# The interface between a minibinder and a DUF5615 protein

The target is a DUF5615 domain-containing protein from Ferrimicrobium, possibly a single domain of it: MQFVVDAQLPPALARWITCQGYDALHLIDLGMLGAKDQEIWALGRHEGSIIVSKDSDFAALSLSDNQGPPVLWLRLANCRTPELIRILTPLWPLAIDRLTDGEKLVELRG

The starting binder has 73 residues: QLRIRPEPDDDEPEGVFVTGNALFLRVRPPTDNPGLSVYVTRRYQAEDPSEAEAMFRRLVAENGFRPWTLEEI

Folding the sequences together gives this model.
């Protein structure tokens, strides 16, 4: 199970996901900060990577394309990285269980 | 055309949504911590509108959603 973290989220989130025991890259690590949503979508589909984003556009893509990559949609208030990690910590095991079960769109709401 | 919305507002996102012959089930899986909010959305594909309506009614019943108000589109 591997993750691609969208440009709107901090690179430290990808590092935190790696600390949780999963492969994770931020778009900056991939040289893709200027990539369009469809390019990120195609990468996720090709690599079998879960897209992590705050952007509703990836949720909409998930609903319109049943062959696409899984999406972890963070519907959280804007906050600095330490607060983001604090909010995610109790949610992460639940999100992982759903993704492991094969869910294609997992939505975290704070 | 039939559609149902979760009641009463956007803060209760569980429900079944129908667009064409595609159905989307949004649910909150069971958890021991009711303060945490994780939702999943599953897509189901029907072959025609009659199958879509049958799936809609089954998904609503299986998930214990309120008797719905059907909206004609």

The site comprises a target strand (L105 to R109), the preceding E103, a helix bearing L91, L94 and R98, and a patch around L63. The binder's third strand pairs with the target strand through backbone hydrogen bonds from S37, Y39 and T41.

All structures and outcomes here come from computation, not experiment. Each trial mutates the binder and is compared with the parent sequence, the best design up to that point.

## The paired strands and the adjoining loop

Trial 1 changes E to D at position 7, A to V at position 22 and L to P at position 36. Only L36 has steady contacts, with target P90, L91 and L94. The variant is predicted to roughly match the parent sequence, which is retained. Its placement is uncertain, so no contacts explain the tie.

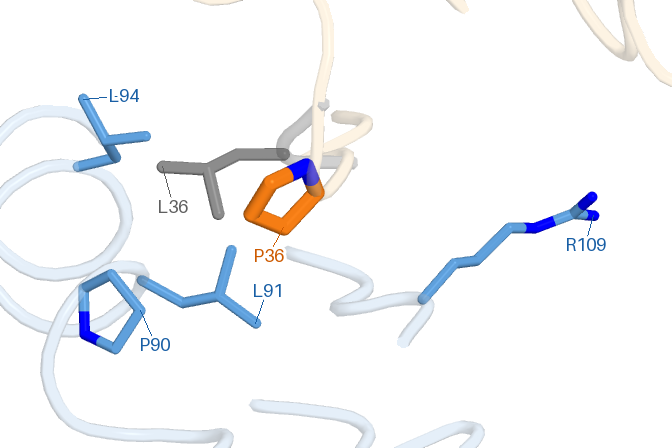
L to P at position 36, with the old side chain gray, the new one orange, and target P90, L91, L94 and R109 blue. Here and below, any dashes link polar atoms that lie close in one sampled model; the discussion ignores those that don't recur across predictions.

Trial 2 changes S to E at position 37, T to V at position 41 and R to Y at position 42. S37 lies against target R109, T41 touches target L63 and L105, and R42 forms a salt bridge with target E103. The mutations are expected to lower affinity. No reliable complex emerges, but tyrosine cannot preserve the salt bridge, a plausible cost.

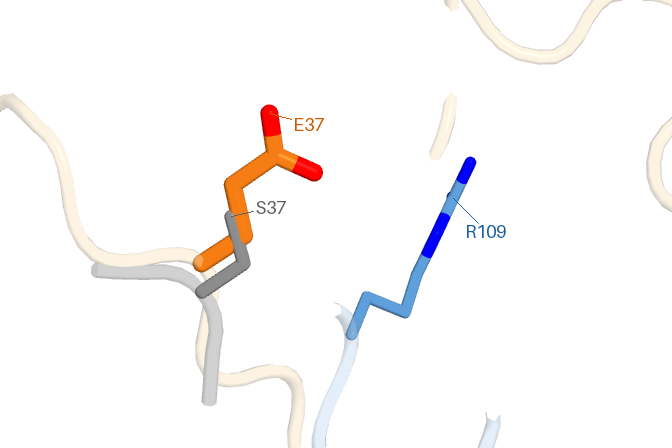
S to E at position 37, beside target R109.

Trial 3 changes D to E at position 11, R to E at position 26 and S to V at position 37. D11 has no stable partner, while R26 forms a salt bridge with target E107 and S37 pairs with target R109. Binding would probably be compromised. The geometry is unresolved, although a glutamate at position 26 might repel target E107.

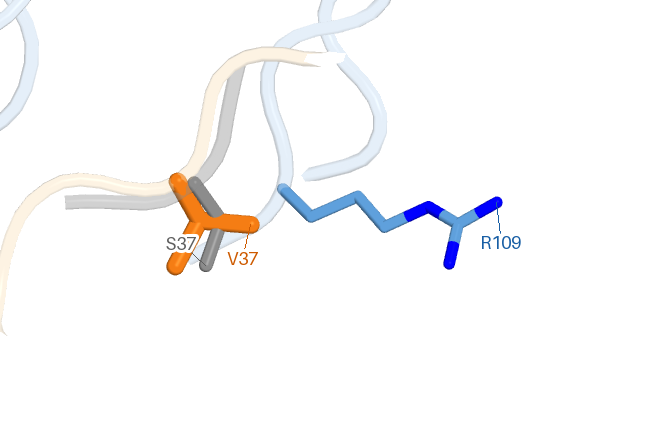
S to V at position 37, beside target R109.

Trial 4 changes S to E at position 37 and Y to I at position 39. Both original residues touch target R109, and Y39 also meets target E107. The prediction is near parity in affinity, and the parent sequence stays. No dependable structure is available, but backbone pairing may tolerate different side chains.

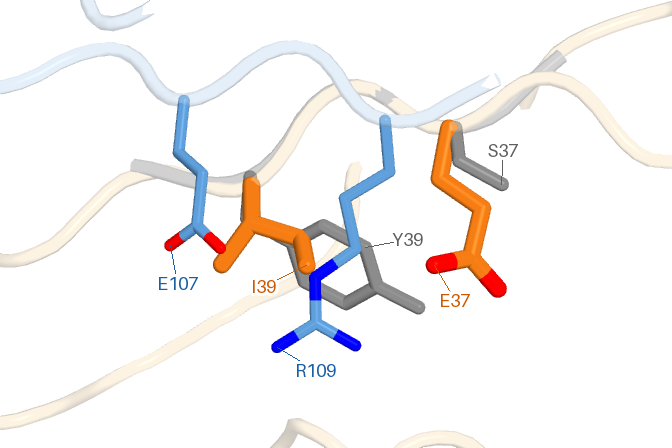
Y to I at position 39 and S to E at position 37, with target E107 and R109.

Trial 5 changes T to I at position 41 and L to R at position 70. T41 touches target L63 and L105, whereas loop residue L70 has no lasting contact. This variant is probably a stronger binder, and it becomes the parent sequence. I41 keeps the backbone bond to target L105 and rests against target L105 and E107, while R70 stays unengaged. Elsewhere, binder D11 gains a salt bridge to target R98, V38 reaches target L91, and E72 makes a backbone hydrogen bond to target R75. Isoleucine favors strands and offers more nonpolar surface, which may help, though neither mutation is tested alone.

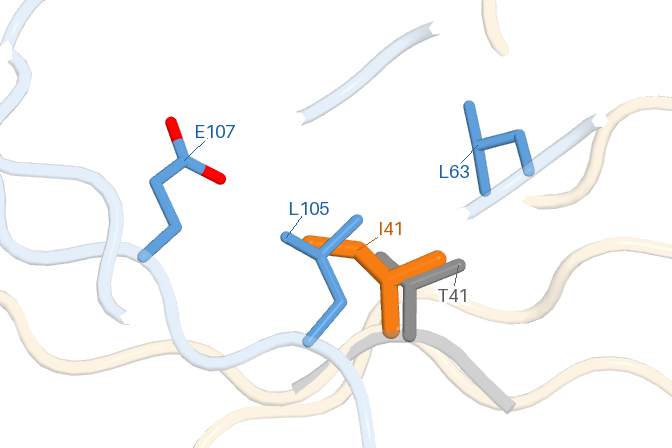
T to I at position 41, with target L63, L105 and E107.

Trial 6 changes S to A at position 37, R to K at position 42 and I to F at position 73. The original residues engage target R109, E103 and L63, respectively. The parent sequence is predicted to remain by far the better binder. Without a trustworthy model of the complex, the cause is unclear.

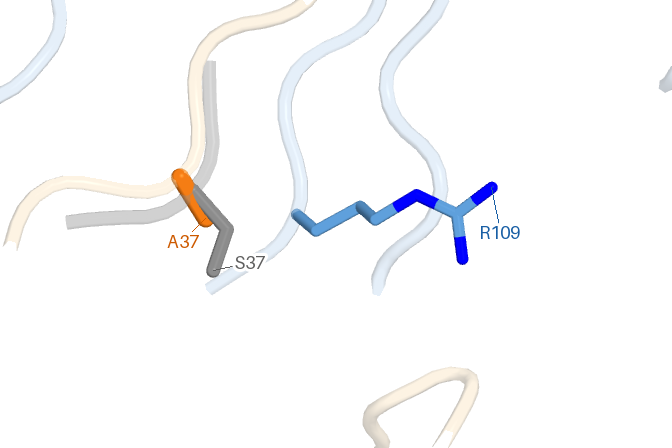
S to A at position 37, beside target R109.

## The helix face and the neighboring strand

Trial 7 changes P to V at position 29 and G to E at position 35, both in a loop. P29 rests on target R98, and G35 has no regular partner. The pair is expected to raise affinity and is carried forward. V29 still meets target R98, and E35 only grazes target R109 and G110. Binder L36 trades target P90 and L94 for G110, and S37 loses its packing against target R109. The contacts offer no clear explanation, though the loop may settle differently.

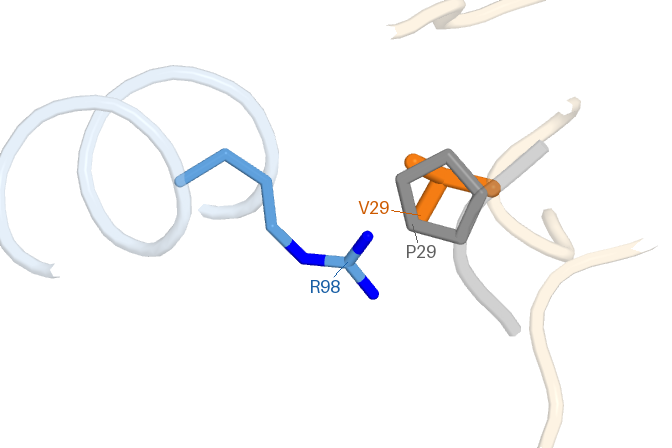
P to V at position 29, beside target R98.

Trial 8 changes D to Y at position 11, I to V at position 41 and I to F at position 73. The outgoing residues contact target R98, L105 and L63, respectively. Binding would probably suffer. Y11 replaces the salt bridge to target R98 with a hydrogen bond and packing, V41 keeps target L105, and F73 leaves target L63, merely brushing target W73 and R75. Losing either the charge pair or the nonpolar contact could be responsible.

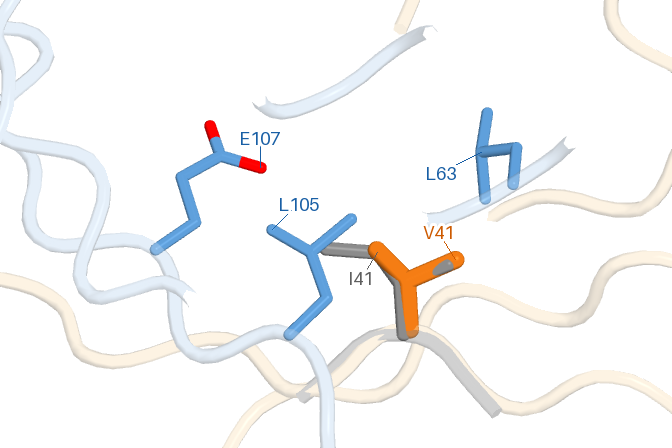
I to V at position 41, with target L63, L105 and E107.

Trial 9 changes D to R at position 9, L to P at position 36 and R to K at position 42. D9 is unengaged, L36 touches target L91 and G110, and R42 bridges to target E103 while lying near the like-charged target R98. A gain in affinity is predicted, and all three mutations are kept. R9 has no steady partner in this model, P36 retains target L91, and K42 keeps the salt bridge without crowding target R98. Reduced repulsion may contribute, although the same lysine does not rescue trial 6.

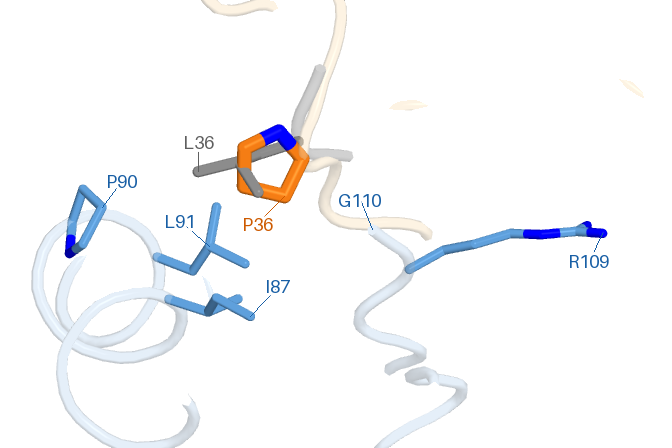
L to P at position 36, with target I87, P90, L91, R109 and G110.

Trial 10 changes V to T at position 29, S to A at position 37 and Y to F at position 39. V29 leans on target R98, while S37 and Y39 pair with target R109 and E107. The result is probably a weaker binder than the parent sequence. A37 and F39 preserve the strand contacts, but T29 hydrogen bonds to target R98 instead of packing against it. Nonpolar contact may suit position 29 better, or the tyrosine hydroxyl may matter.

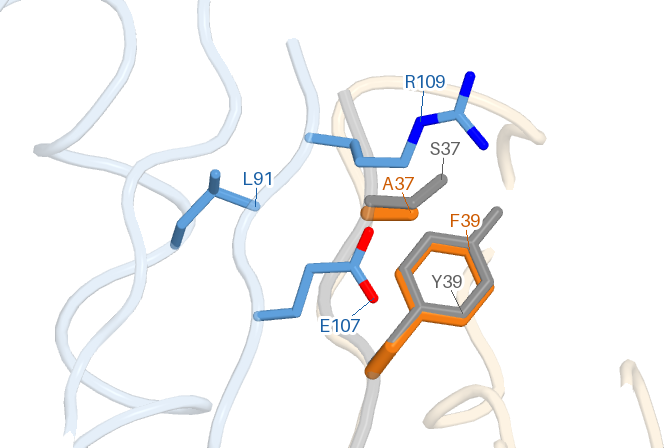
Y to F at position 39 and S to A at position 37, with target L91, E107 and R109.

Trial 11 changes E to D at position 7, D to Y at position 11 and Q to P at position 45. Only D11 has a steady partner, target R98. The parent sequence is predicted to bind far better. Y11 makes no lasting contact, and binder R43 loses its hydrogen bond to the backbone of target L63. Besides the lost salt bridge, proline may distort the third strand, since it lacks an amide hydrogen.

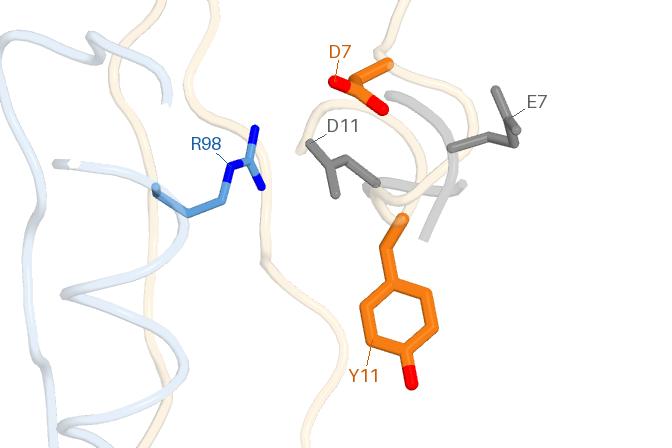
D to Y at position 11 and E to D at position 7, with target R98.

Trial 12 changes T to N at position 31 and I to F at position 41. T31 skims target L94, and I41 pairs with target L105. These mutations are expected to lower affinity sharply. N31 settles against target L94 and F41 touches target L63, L105 and E107, but the backbone bond to target L105 disappears. The ring may pry the strands apart.

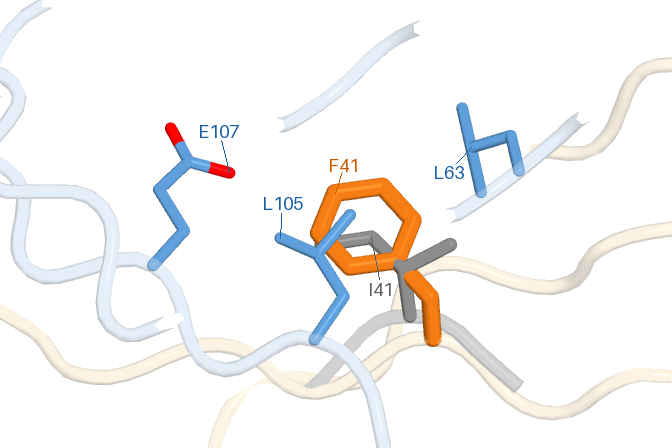
I to F at position 41, with target L63, L105 and E107.

Trial 13 changes S to W at position 37 and R to M at position 43. S37 pairs with target R109, while R43 bonds to the backbone of target L63 and touches target N66. Binding would probably be severely impaired. The complex cannot be modelled reliably, but tryptophan may be too bulky, and methionine's side chain cannot donate a hydrogen bond.

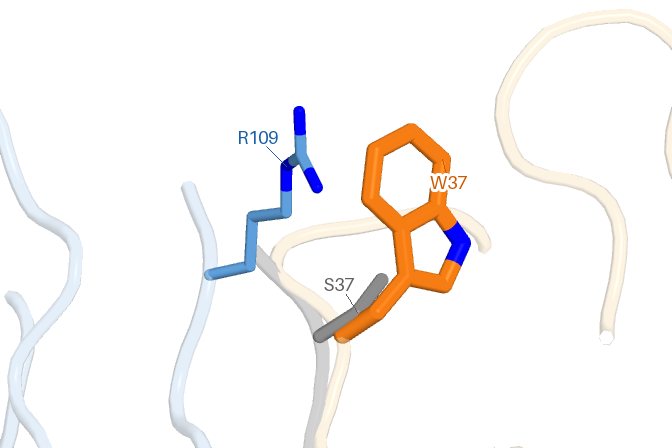
S to W at position 37, beside target R109.

Trial 14 changes V to W at position 29 and V to F at position 38. V29 meets target R98, and V38 sits among target L91, L94 and L108. A loss of affinity is predicted. W29 covers target L94 and R98, and F38 leaves target L91 while adding target A95, R98 and V106. Binder D11 loses its salt bridge, perhaps because both rings crowd target R98.

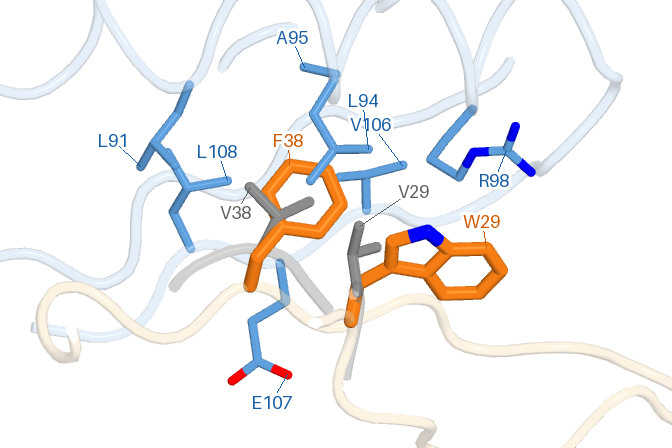
V to F at position 38 and V to W at position 29, with target L91, L94, A95, R98, V106 and L108.

Trial 15 changes Q to Y at position 1 and V to A at position 29. Q1 has no steady contact, and V29 lies against target R98. The variant is probably a much weaker binder. Y1 remains unengaged and A29 scarcely reaches target R98, suggesting that alanine is too small here.

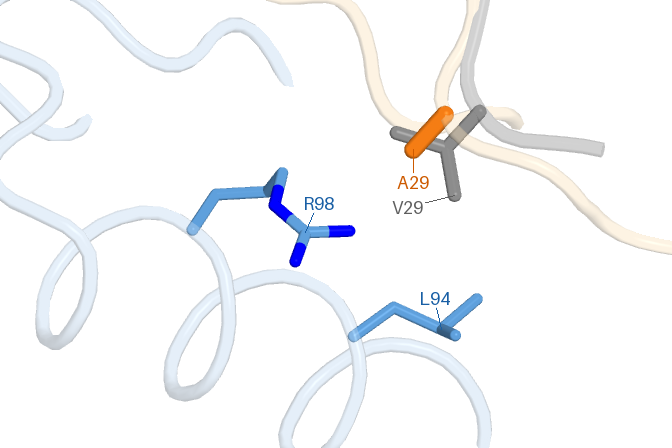
V to A at position 29, with target L94 and R98.

## The binder's tail, loops and pairing strand

Trial 16 changes V to P at position 29 and E to A at position 72. V29 touches target R98, and E72 makes a backbone hydrogen bond to target R75. The parent sequence is predicted to be much the better binder. No credible arrangement is found, but the result agrees with trial 7 in suggesting that valine suits this loop better than proline.

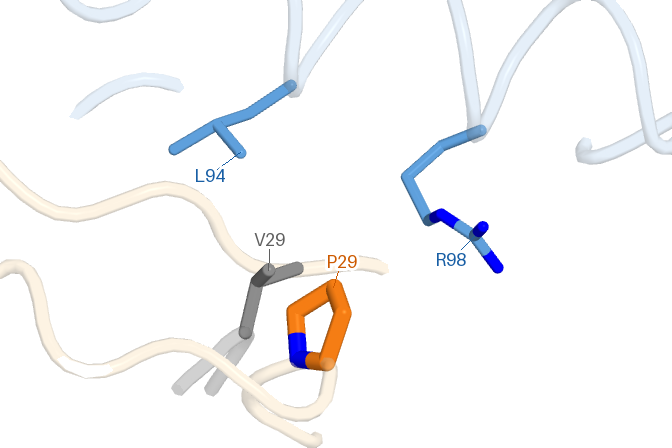
V to P at position 29, with target L94 and R98.

Trial 17 changes D to I at position 11, P to M at position 36 and Y to R at position 39. D11 bridges to target R98, P36 touches target L91, and Y39 spans target E107 and R109. Affinity is expected to fall steeply. M36 shifts to target I87, P90 and G110, while R39 gains a salt bridge to target E107 but approaches the positive target R109. Neither I11 nor V29 of the binder holds target R98. That loss and the repulsion may outweigh the new bridge.

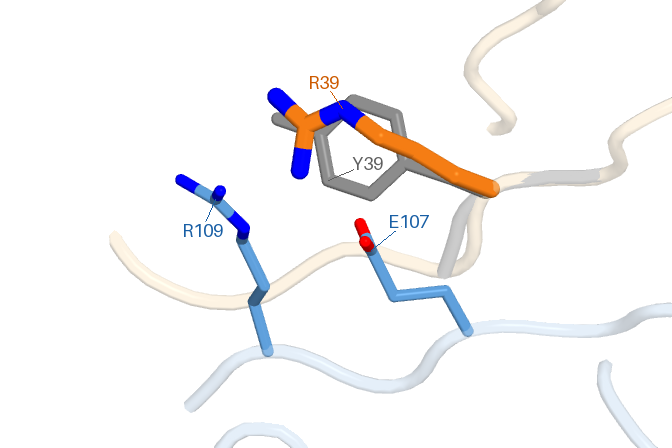
Y to R at position 39, with target E107 and R109.

Trial 18 changes S to A at position 37, W to L at position 68 and E to N at position 72. S37 and E72 make backbone bonds to target R109 and R75, and W68 has no stable partner. Binding would probably improve, and the variant becomes the parent sequence. A37 keeps the strand pairing, while L68 and N72 make no steady contact. Binder I73 takes over the bond to target R75 and leaves target W73, and binder R70 hydrogen bonds to target S64. Since A37 also appears in losing variants, a rearranged tail is the likelier cause.

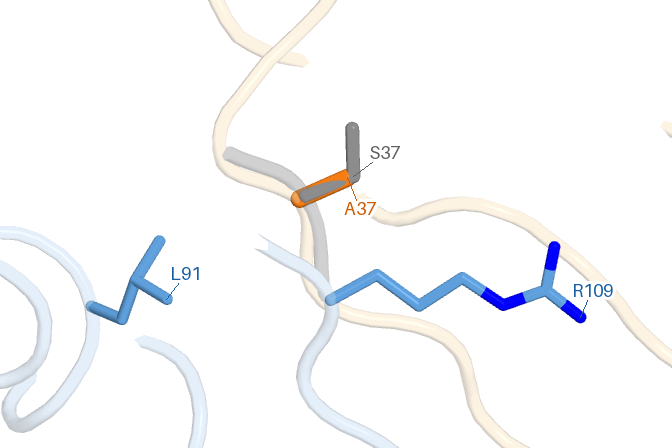
S to A at position 37, with target L91 and R109.

Trial 19 changes D to Y at position 11, V to A at position 18 and I to F at position 73. D11 bridges to target R98, V18 is unengaged, and I73 contacts target L63 and R75. The prediction is a loss of affinity. Y11 hydrogen bonds to target R98 and E103, F73 keeps target R75 but loses target L63, and binder R9 gives up a salt bridge to target D97 present in the parent sequence. The new hydrogen bonds apparently do not repay the lost charge pairs and packing.

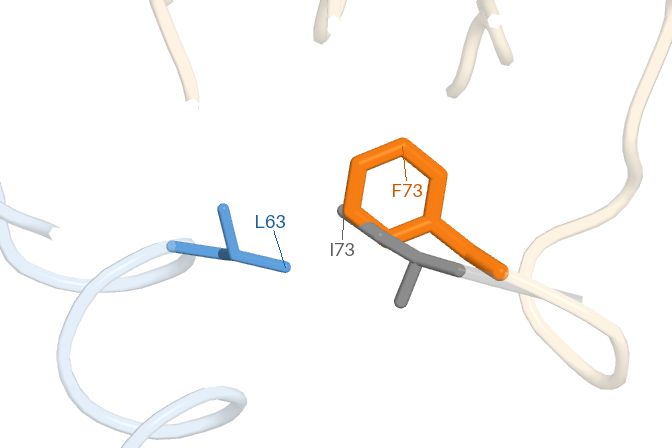
I to F at position 73, beside target L63.

## The interface as a whole

The best design combines the mutations of trials 5, 7, 9 and 18 and is predicted to bind far better than the start, with a confidently modelled interface: QLRIRPEPRDDEPEGVFVTGNALFLRVRVPTDNPEPAVYVIKRYQAEDPSEAEAMFRRLVAENGFRPLTRENI

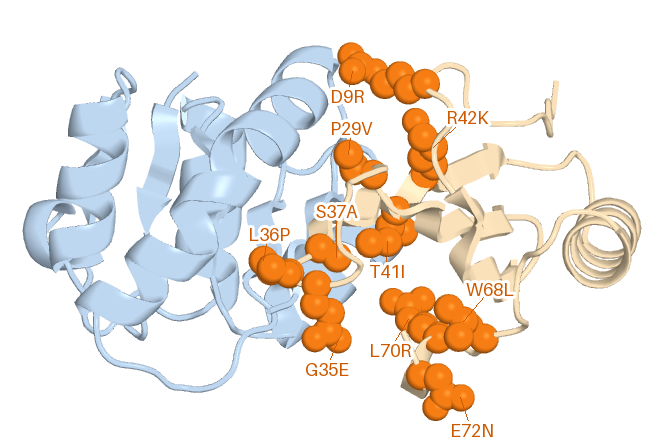
The final complex, with the target pale blue, the binder pale orange and side chains that differ from the start as orange spheres.

Because the mutations come in groups, preferences at single positions remain inferences. The predictions favor a binder strand whose positions 37, 39 and 41 pair with the backbone of target R109, E107 and L105. A small residue suits position 37, tyrosine serves at 39 and isoleucine fares best at 41, while valine at 38 fits among the target's leucines.

Around this strand, the models favor valine at 29 and aspartate at 11 against target R98, and isoleucine at 73 against target L63. Positive side chains complete the modelled interface: binder R9 pairs with target D97 and D101, K42 with target E103, R43 with the backbone of target L63, and R70 with target S64.

The predictions disfavor variants with bulky rings at positions 29, 37, 38, 41 or 73, proline within the pairing strand, or new like charges beside target E107 or R109. Extra contacts appear to be a poor trade when they cost a backbone bond between the strands or the salt bridge to target R98.